Client: The target is the heat-inducible transcription repressor HrcA from Katanobacteria, possibly just one domain of it: MDTQLSSRQQDILHAIIQDFVESAEPVGSESLVEKYEFDFSPATTRNEMVELTKKGFLQKDHVSAGRIPTTMAFRFYVKNLMDEKQLPVINEVAIKQRLWDHRHNLDQLLRNATYAVADELHNLTIVITDDGSVYSAGSAHILRHPEFYDIDVTRTVLHLIDRHDMLNAMATQLAQDTEFGLLLGDETGMPSMSSCGLVVGRLHLPQGHGGFLTVLGPNRLDYPNVIPTLRYMQNLINEFSRNW

The starting binder is a nanobody, numbered sequentially along its chain: QVQLVESGGGSVQAGGSLRLSCAASGRTDSVSLMAWFRQAPGKERENVAVIRAYIKITYYAESVKGRFTISRDNAKNTVYLQMNSLKPEDTAVYYCAATSGARIGNTDPSLYDYWGQGTQVTVSS

Folding the sequences together gives this model.
């Protein structure tokens, strides 16, 4: 499959993803051209969207005439298009101060780190350790997103919180030397999670133990903010763990 | 080949405004990003703002966010930098740059293939 995209195709895909991240609705050519002030016509945009569909970046919505980004599109976006935002220094300081008093107690460190990420990102955050400990925060945040109005999706997420072995199995799908990764849609191995995504950071804990820091939400997560926040927290936990 | 020509630089008092222009010519269909960089005396060249070539998706350095606006005139193949609430620390040579395939918001000048000659902006206190 040819996955090379022209500059125009990249711009169209970027606009589609940004619009879909905001709306959760299938995307049409006329609204995109107006919203993002395209340098070309809606007819040209439609033709390029057909080509993007053929290349596997878009899929037709069976209910409407619009198009929805695929897992391939979100991976391309994260790798090639998004601007990974730098976490503001004031936010970094606030997070570090919140955890500082707990830096010598692993249970409290992980619990407060989980709360801090969930509060900052407004997403469900889960920390798991290889000895079986689990910390979760912000499960109600999933209800901010229409993807979770489907009871089967929400039931699956609640089951993952209750059955930590399932989440751990999903997280270990990352290559063993991978410090940070994504599991999007059907990559989770669960049909009810086809509209969901996980951002997973590997933890290095005292005495050679490991774990994962995970954010769970729709495929359309705010990756420009989620990724740097998770990296900062991952690095902070690993730093504090080394000082034991 | 892509040629970039800046204009609109000059001197202004603190709190004032300037609008820079960058006219692009040549094989502009291969360009995916256009950007403004600046270099103050004795400092490294730094990214100021980025815009995608065909759509209005933008990035701004934190030091200029809320004060500067990058925009594009589709008919003139020209990119602008509207600079408001100027400060003495904004004094620099401003460069227009262009590249293909790079992420928006990339601050590394080495990833930009084409550069203008630069235009001086001086902000007096």
């Amino acid at each position: 499959m040819d996955t090379q995209l022209s500059s125009r195709q990249q711009d169209i895909l970027h606009a589609i993803i940004q619009d879909f991240v905001e709306s959760a609705e299938p995307v049409g050519s006329e609204s995109l051209v107006e919203k993002y002030e395209f340098d070309f016509s809606p007819a040209t945009t439609r033709n390029e969207m057909v080509e993007l569909t053929k290349k596997g970046f878009l899929q037709k919505d069976h209910v409407s005439a619009g198009r929805i980004p695929t897992t391939m599109a979100f991976r391309f976006y994260v790798k090639n298009l998004m601007d990974e935002k730098q976490l503001p220094v004031i936010n970094e300081v606030a997070i570090k101060q919140r955890l500082w008093d707990h830096r010598h107690n692993l249970d409290q460190l992980l619990r407060n780190a989980t709360y801090a990420v969930a509060d900052e990102l407004h997403n469900l955050t889960i920390v798991i350790t290889d000895d079986g400990s689990v910390y979760s925060a912000g499960s109600a945040h999933i209800l901010r997103h229409p993807e979770f109005y489907d009871i089967d999706v929400t039931r699956t997420v609640l089951h993952l919180i209750d059955r930590h072995d399932m989440l751990n199995a999903m997280a270990t799908q990352l290559a063993q030397d991978t410090e940070f990764g994504l599991l999007l849609g059907d990559e989770t191995g669960m049909p009810s999670m086809s509209s969901c995504g996980l951002v997973v950071g590997r933890l290095h804990l005292p005495q050679g133990h490991g774990g994962f820091l995970t954010v769970l939400g729709p495929n359309r997560l705010d990756y420009p903010n989620v990724i740097p926040t998770l990296r900062y927290m991952q690095n902070l936990i690993n730093e504090f763990s080394r000082n034991w | 080949q892509v040629q970039l020509v800046e204009s609109g630089g000059g001197s202004v008092q603190a709190g004032g405004s300037l609008r820079l222009s960058c006219a692009a010519s040549g094989r502009t269909d291969s360009v995916s990003l256009m950007a403004w960089f600046r270099q103050a005396p004795g400092k490294e060249r730094e990214n100021v703002a980025v815009i995608r070539a065909y759509i209005k998706i933008t990035y701004y350095a934190e030091s200029v966010k809320g004060r500067f606006t990058i925009s594009r005139d589709n008919a003139k193949n020209t990119v602008y930098l509207q600079m408001n609430s100027l400060k003495p620390e904004d004094t620099a040579v401003y460069y227009c740059a262009a590249t293909s395939g790079a992420r928006i918001g990339n601050t590394d000048p080495s990833l930009y293939d084409y550069w203008g000659q630069g235009t001086q902006v001086t902000v007096s206190s």

Where is the site?

Consultant: It includes a helical stretch of the target from Ser7 to Gln18, the segment from Tyr36 to Phe40, and a patch from Val78 to Asp83. All the structures and binding outcomes here come from computation, not from experiment. Each design is compared with the parent sequence, meaning the best one so far.

Client: What does Y54E do? The binder's Tyr54, in CDR2, packs against the target's Ser7, Arg8, Asp11, Asp39 and Phe40, and its backbone hydrogen-bonds to Asp11 and Asp39.

Consultant: Predicted binding is reduced, and no reliable pose emerges. Glutamate gives up the broad ring that probably holds these contacts together, and it would bring a negative charge near two target aspartates.

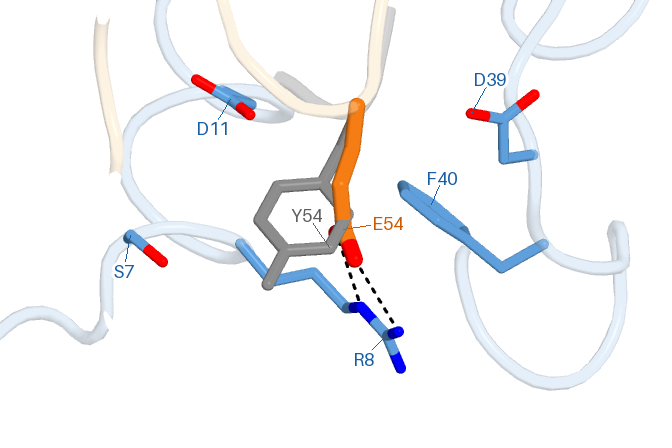
Y54E beside the target's Ser7, Arg8, Asp11, Asp39 and Phe40, with the old side chain gray, the new one orange and target residues blue. Only one of the repeated predictions is pictured each time, with dashes for its possible hydrogen bonds; the text goes by what most predictions agree on, which may be fewer bonds.

Client: And R52H? Arg52, also in CDR2, forms a salt bridge with the target's Asp11 and rests against His14.

Consultant: This design is expected to be a weaker binder, and its placement is uncertain. Histidine is shorter and mostly neutral, so it is probably a poor substitute in the salt bridge.

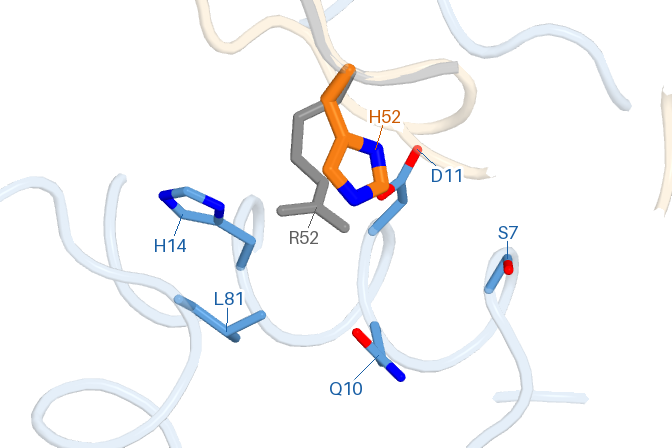
R52H, laid onto the parent's pose, near the target's Gln10, Asp11 and His14.

Client: The CDR2 residue Ile57 lies against the target's His14 and Tyr36. How does I57L fare?

Consultant: It lowers predicted binding and leaves no dependable structure. Leucine is equally large and hydrophobic but branches farther from the backbone, so shape may matter here.

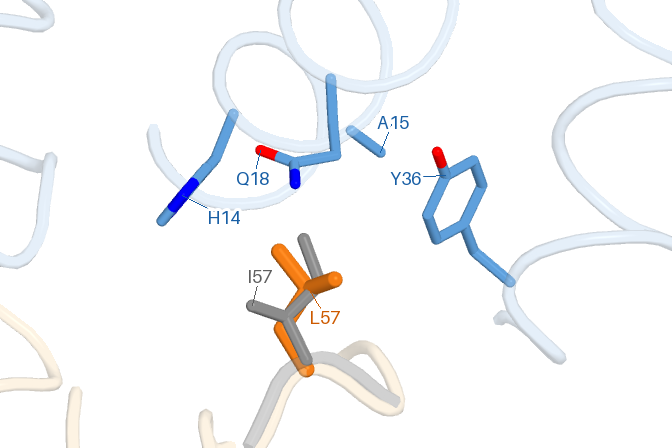
I57L with the target's His14, Ala15, Gln18 and Tyr36.

Client: What about V31T in CDR1, where valine only grazes the target's Ser7?

Consultant: A weaker binder is expected, with no clear binding mode. Threonine swaps a methyl for a hydroxyl, and such a marginal contact doesn't explain the loss.

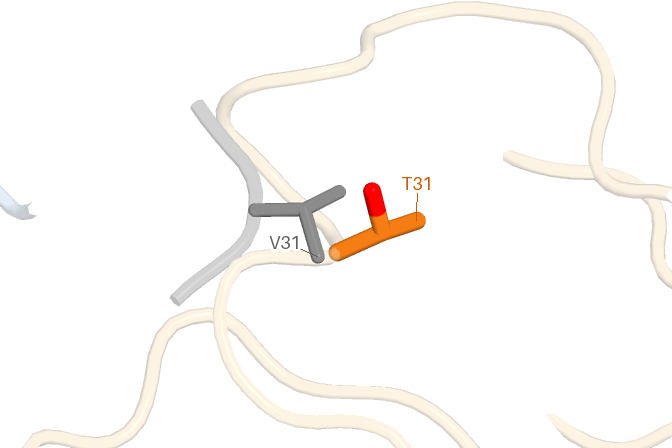
V31T, with no target residue close enough to be drawn.

Client: Suppose I57T puts threonine in place of the isoleucine touching the target's His14 and Tyr36.

Consultant: Predicted binding falls, and the complex cannot be modelled with confidence. Threonine keeps the branch next to the backbone, but it is smaller and more polar, and presumably covers those rings less well.

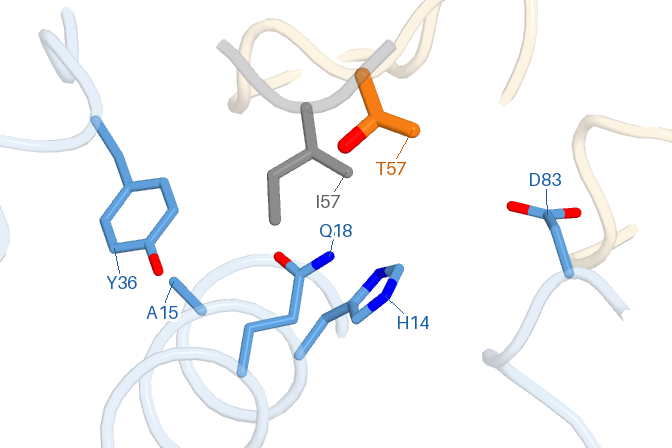
I57T near the target's His14, Ala15, Gln18, Tyr36 and Asp83.

Client: Does I57N, an amide facing those same two rings, behave differently?

Consultant: No, it too is expected to be a weaker binder, and its pose is unresolved. Asparagine can form hydrogen bonds, but they seem not to make up for isoleucine's nonpolar surface.

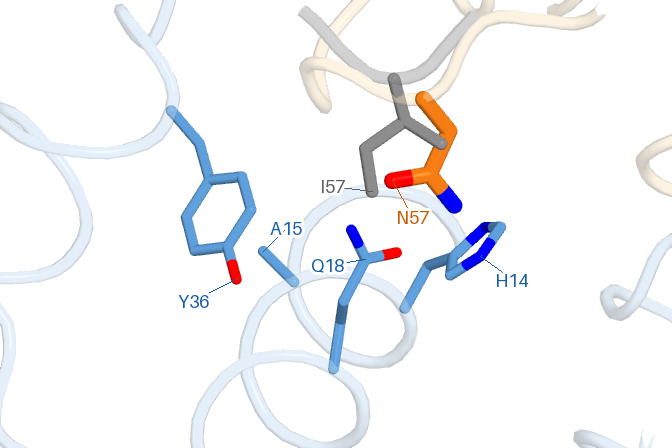
I57N, overlaid on the parent's pose, with the target's His14, Ala15, Gln18 and Tyr36.

Client: One design combines S30T, Y54V and R103N. In the parent, the backbone of Ser30 in CDR1 bonds to the target's Ser7, and Tyr54 spans the surface from Ser7 to Phe40. Arg103, in CDR3, hydrogen-bonds to the target backbone at Val78 and Lys79 and leans on Asn80 and Leu81.

Consultant: Together they reduce predicted binding, and no trustworthy pose remains. Losing the ring or the arginine's reach could be responsible, but the effect can't be assigned to any one mutation.

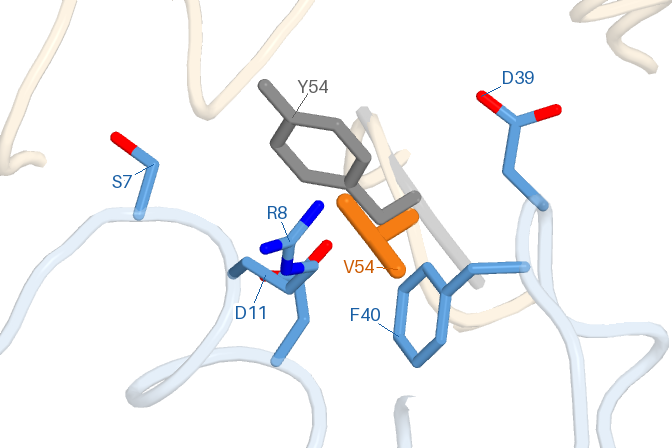
Y54V from the combined design, laid onto the parent's pose, with the target's Ser7, Arg8, Asp11, Asp39 and Phe40.

Client: I57V trims just one carbon from the side chain that meets the target's His14 and Tyr36. What follows?

Consultant: Modelled binding is weaker, and the position on the target is in doubt. Valine keeps both the branching and the hydrophobic character, which suggests that isoleucine's length also counts.

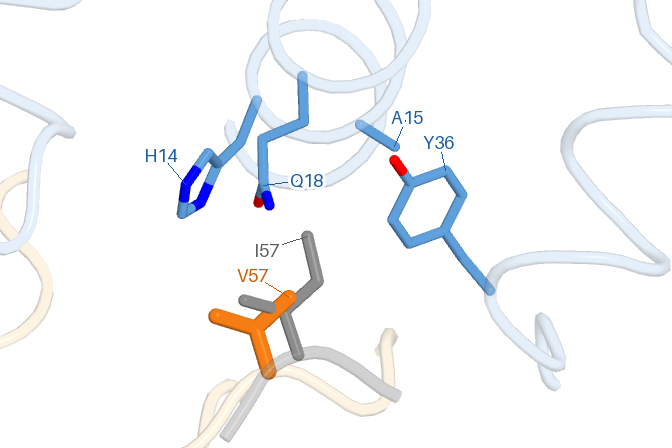
I57V alongside the target's His14, Ala15, Gln18 and Tyr36.

Client: What happens with R103H alone, replacing the arginine that bonds to the target backbone at Val78 and Lys79?

Consultant: The design is expected to be a weaker binder, with no convincing arrangement of the chains. Arginine can offer several hydrogen bonds to backbone carbonyls from the end of a long arm. Histidine probably cannot match that reach.

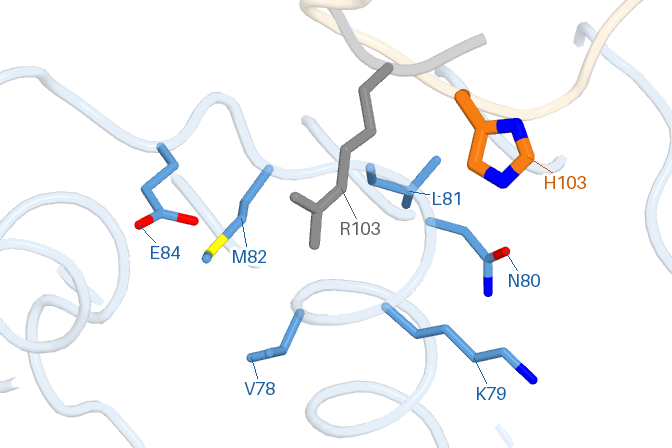
R103H near the target's Val78, Lys79, Asn80, Leu81 and Met82.

Client: And I57Q, which offers the target's His14 and Tyr36 a longer polar side chain?

Consultant: Predicted binding is reduced, again without a firm pose. Since polar and hydrophobic replacements alike fall short, this parent seems to depend on isoleucine's particular shape, whether for touching the target or for supporting the loop.

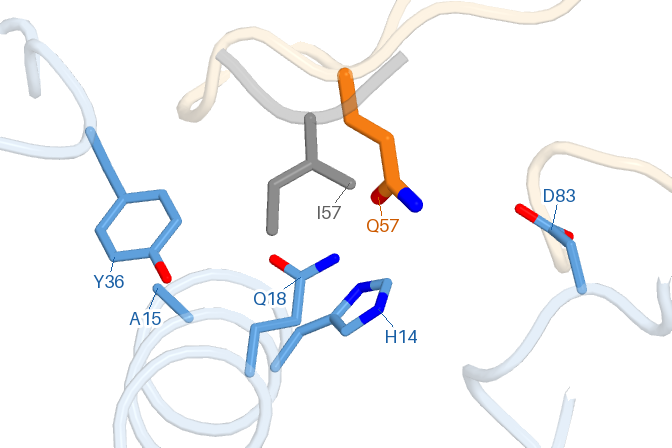
I57Q with the target's His14, Ala15, Gln18, Tyr36 and Asp83.

Client: Y54I keeps a hydrophobic residue where tyrosine meets the target's Arg8, Phe40 and their neighbors. How does it compare?

Consultant: It is expected to bind more weakly, and no pose is well supported. Isoleucine adds no charge, so repulsion is unlikely to be the whole story behind Y54E. The common thread seems to be the loss of tyrosine's large, flat side chain. The starting sequence remains the parent.

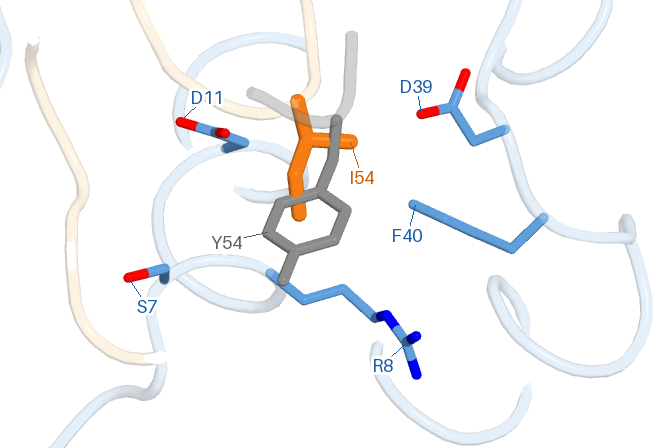
Y54I among the target's Ser7, Arg8, Asp11, Asp39 and Phe40.

Client: Another design combines D29Y, I55L and A102S. Asp29 in CDR1 just brushes the target's Ser7, Ile55 in CDR2 packs against Asp11, Ala15 and Phe38, and Ala102 in CDR3 is at the fringe of Asn80.

Consultant: Predicted binding is improved, and this becomes the parent sequence. Leu55 keeps the target's Asp11 and Phe38, trades Ala15 for His14 and Tyr36, and bonds to Asp11 through its backbone. Tyr29 makes a backbone hydrogen bond to Ser7, while Ser102 lightly touches Gln10, Asn80 and Leu81.

Elsewhere in the binder, Val31 gains a hydrogen bond to the target's Ser7, Arg52 to Gln10, and Arg103 to the Asn80 backbone. Arg52 stops packing against His14, and Tyr54 lets go of Asp39. Leucine may suit the aromatic patch better, but the three mutations aren't separated here.

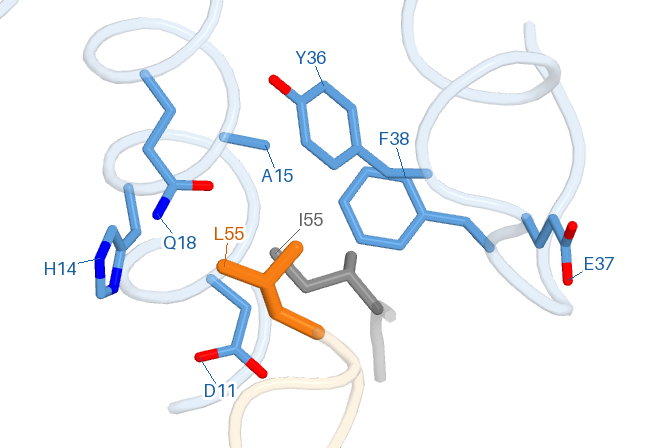
I55L with the target's Asp11, His14, Ala15, Tyr36 and Phe38.

Client: Y29D restores the aspartate, replacing the tyrosine whose backbone now bonds to the target's Ser7. What is the result?

Consultant: It is expected to be a stronger binder and takes over as parent. Asp29 keeps that bond, which needs no ring, though the contacts don't show why aspartate does better. The earlier gain therefore doesn't require Tyr29. I55L and A102S carry forward, and their individual shares are unknown.

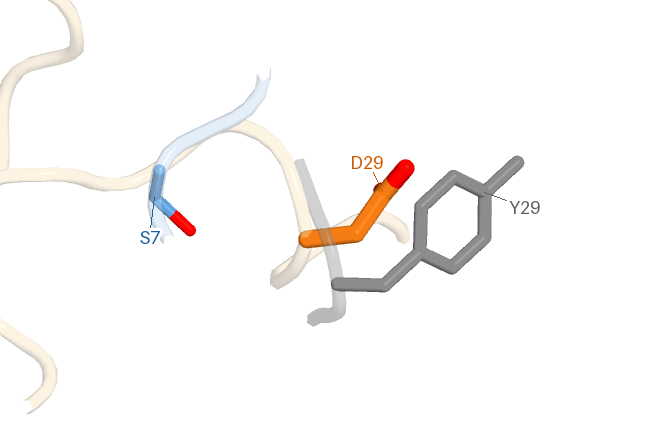
Y29D next to the target's Ser7.

Client: What about S32N? Ser32, in CDR1, has only glancing contact with the target's Ser7 and Gln10.

Consultant: Predicted binding improves, so Asn32 joins the parent sequence. It packs against the target's Ser7 and hydrogen-bonds to Asp11, probably because the amide reaches farther than serine's hydroxyl. Nearby, the binder's Arg52 shifts its hydrogen bond from Gln10 to His14 and loses its packing against Asp11, though the salt bridge stays. Ser102 now bonds to Gln10, and Tyr54 regains contact with Asp39.

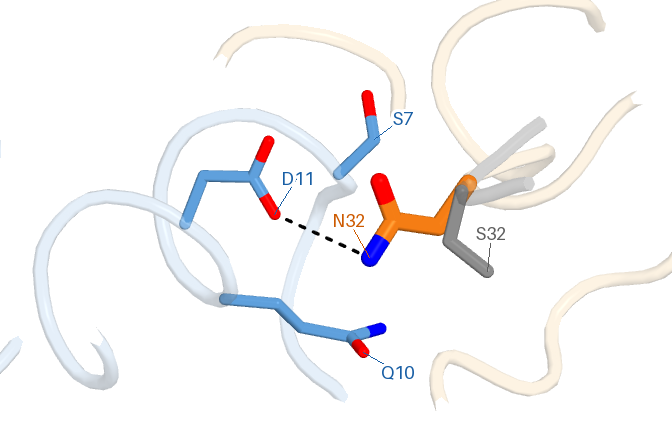
S32N with the target's Ser7, Gln10 and Asp11.

Client: Y54H exchanges one aromatic ring for another. In this parent, Tyr54 touches the target's Ser7, Arg8, Asp11, Phe38, Asp39 and Phe40.

Consultant: The design is expected to be a much weaker binder, and no credible pose is found. Aromatic character alone seems insufficient, since histidine's smaller, more polar ring probably cannot cover the same surface. Tyr54 stays.

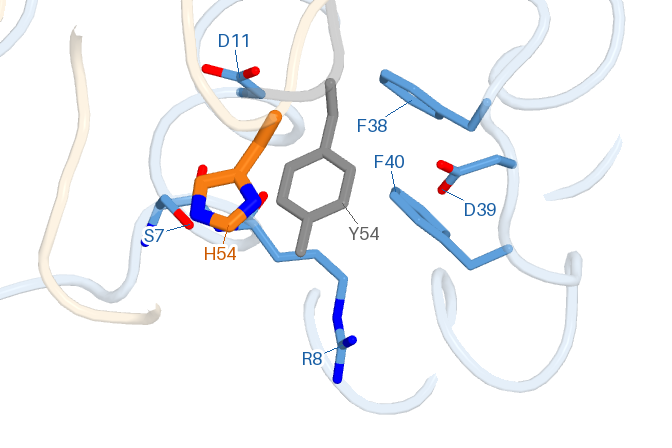
Y54H, placed on the parent's pose, with the target's Ser7, Arg8, Asp11, Phe38, Asp39 and Phe40.

Client: Leu111, in CDR3, has no steady contact with the target. Does L111D change anything?

Consultant: Yes, predicted binding is improved, and the mutation is carried forward. Asp111 makes no lasting contact either, and the target's Asp83 actually loses its packing with the binder's Arg103 and a hydrogen bond from the Ile104 backbone. An indirect effect on the loop is possible, but the contacts don't account for the gain.

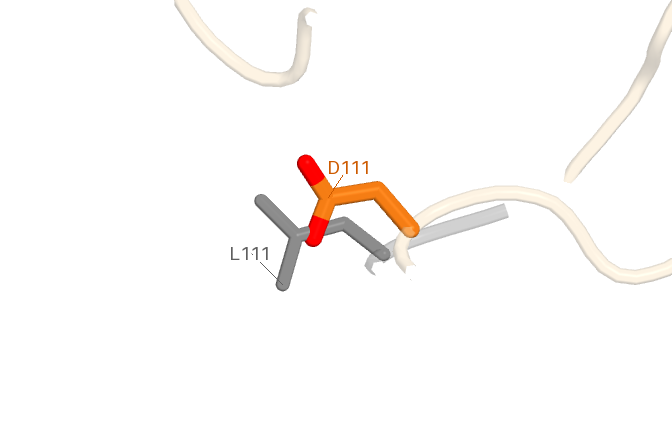
L111D, with no target residue near enough to be shown.

Client: And N32H, replacing the asparagine that rests on the target's Ser7 and hydrogen-bonds to Asp11?

Consultant: Predicted binding is sharply reduced. His32 keeps the hydrogen bond to Asp11 and packs against Ser7, Gln10 and Asp11, but the binder's Asp29 loses a backbone-to-backbone bond with Ser7. The bulkier ring may push CDR1 out of its preferred position, so touching more of the target is no guarantee of a better design.

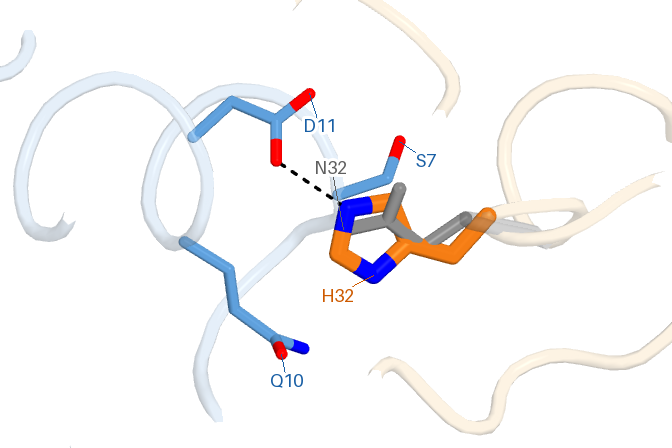
N32H against the target's Ser7, Gln10 and Asp11.

Client: Which design is best overall?

Consultant: The one carrying S32N, I55L, A102S and L111D. It is expected to be a far stronger binder than the start, although its modelled interface is only moderately confident. Its sequence is: QVQLVESGGGSVQAGGSLRLSCAASGRTDSVNLMAWFRQAPGKERENVAVIRAYLKITYYAESVKGRFTISRDNAKNTVYLQMNSLKPEDTAVYYCAATSGSRIGNTDPSDYDYWGQGTQVTVSS

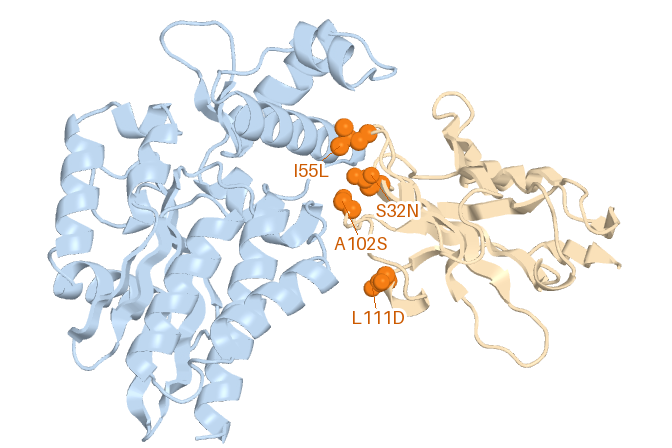
The final complex, with the target pale blue, the binder pale orange and the side chains that differ from the start as orange spheres.

Client: So what does this target want from a binder?

Consultant: The predictions favor hydrogen-bond donors and a positive charge around the target's Asp11. The binder supplies a compact amide at Asn32, a salt bridge from Arg52, and the backbone of residues 54 and 55. Beside them, the CDR1 backbone at Asp29 and Val31 holds the target's Ser7.

They also favor Tyr54's large ring across the target's Arg8 and Phe38 to Phe40, and a long arginine at binder position 103 reaching the target backbone from Val78 to Met82. Leu55 against the target's His14, Tyr36 and Phe38, and Ser102 bonding to Gln10, are supported as a pair. At the edges, the binder's Lys56 forms a salt bridge with Glu37, Asn74 bonds to Asp39 and Ile104 touches Asp83, though none is varied.

The predictions argue against histidine at binder positions 32, 52, 54 or 103, and against smaller or acidic residues at 54. They also favor keeping Val31 and Ile57, since even conservative swaps there cost the starting design, although Ile57 is no longer among the main contacts in the final model. Away from the interface, they prefer aspartate to leucine at 111, for reasons the contacts leave open.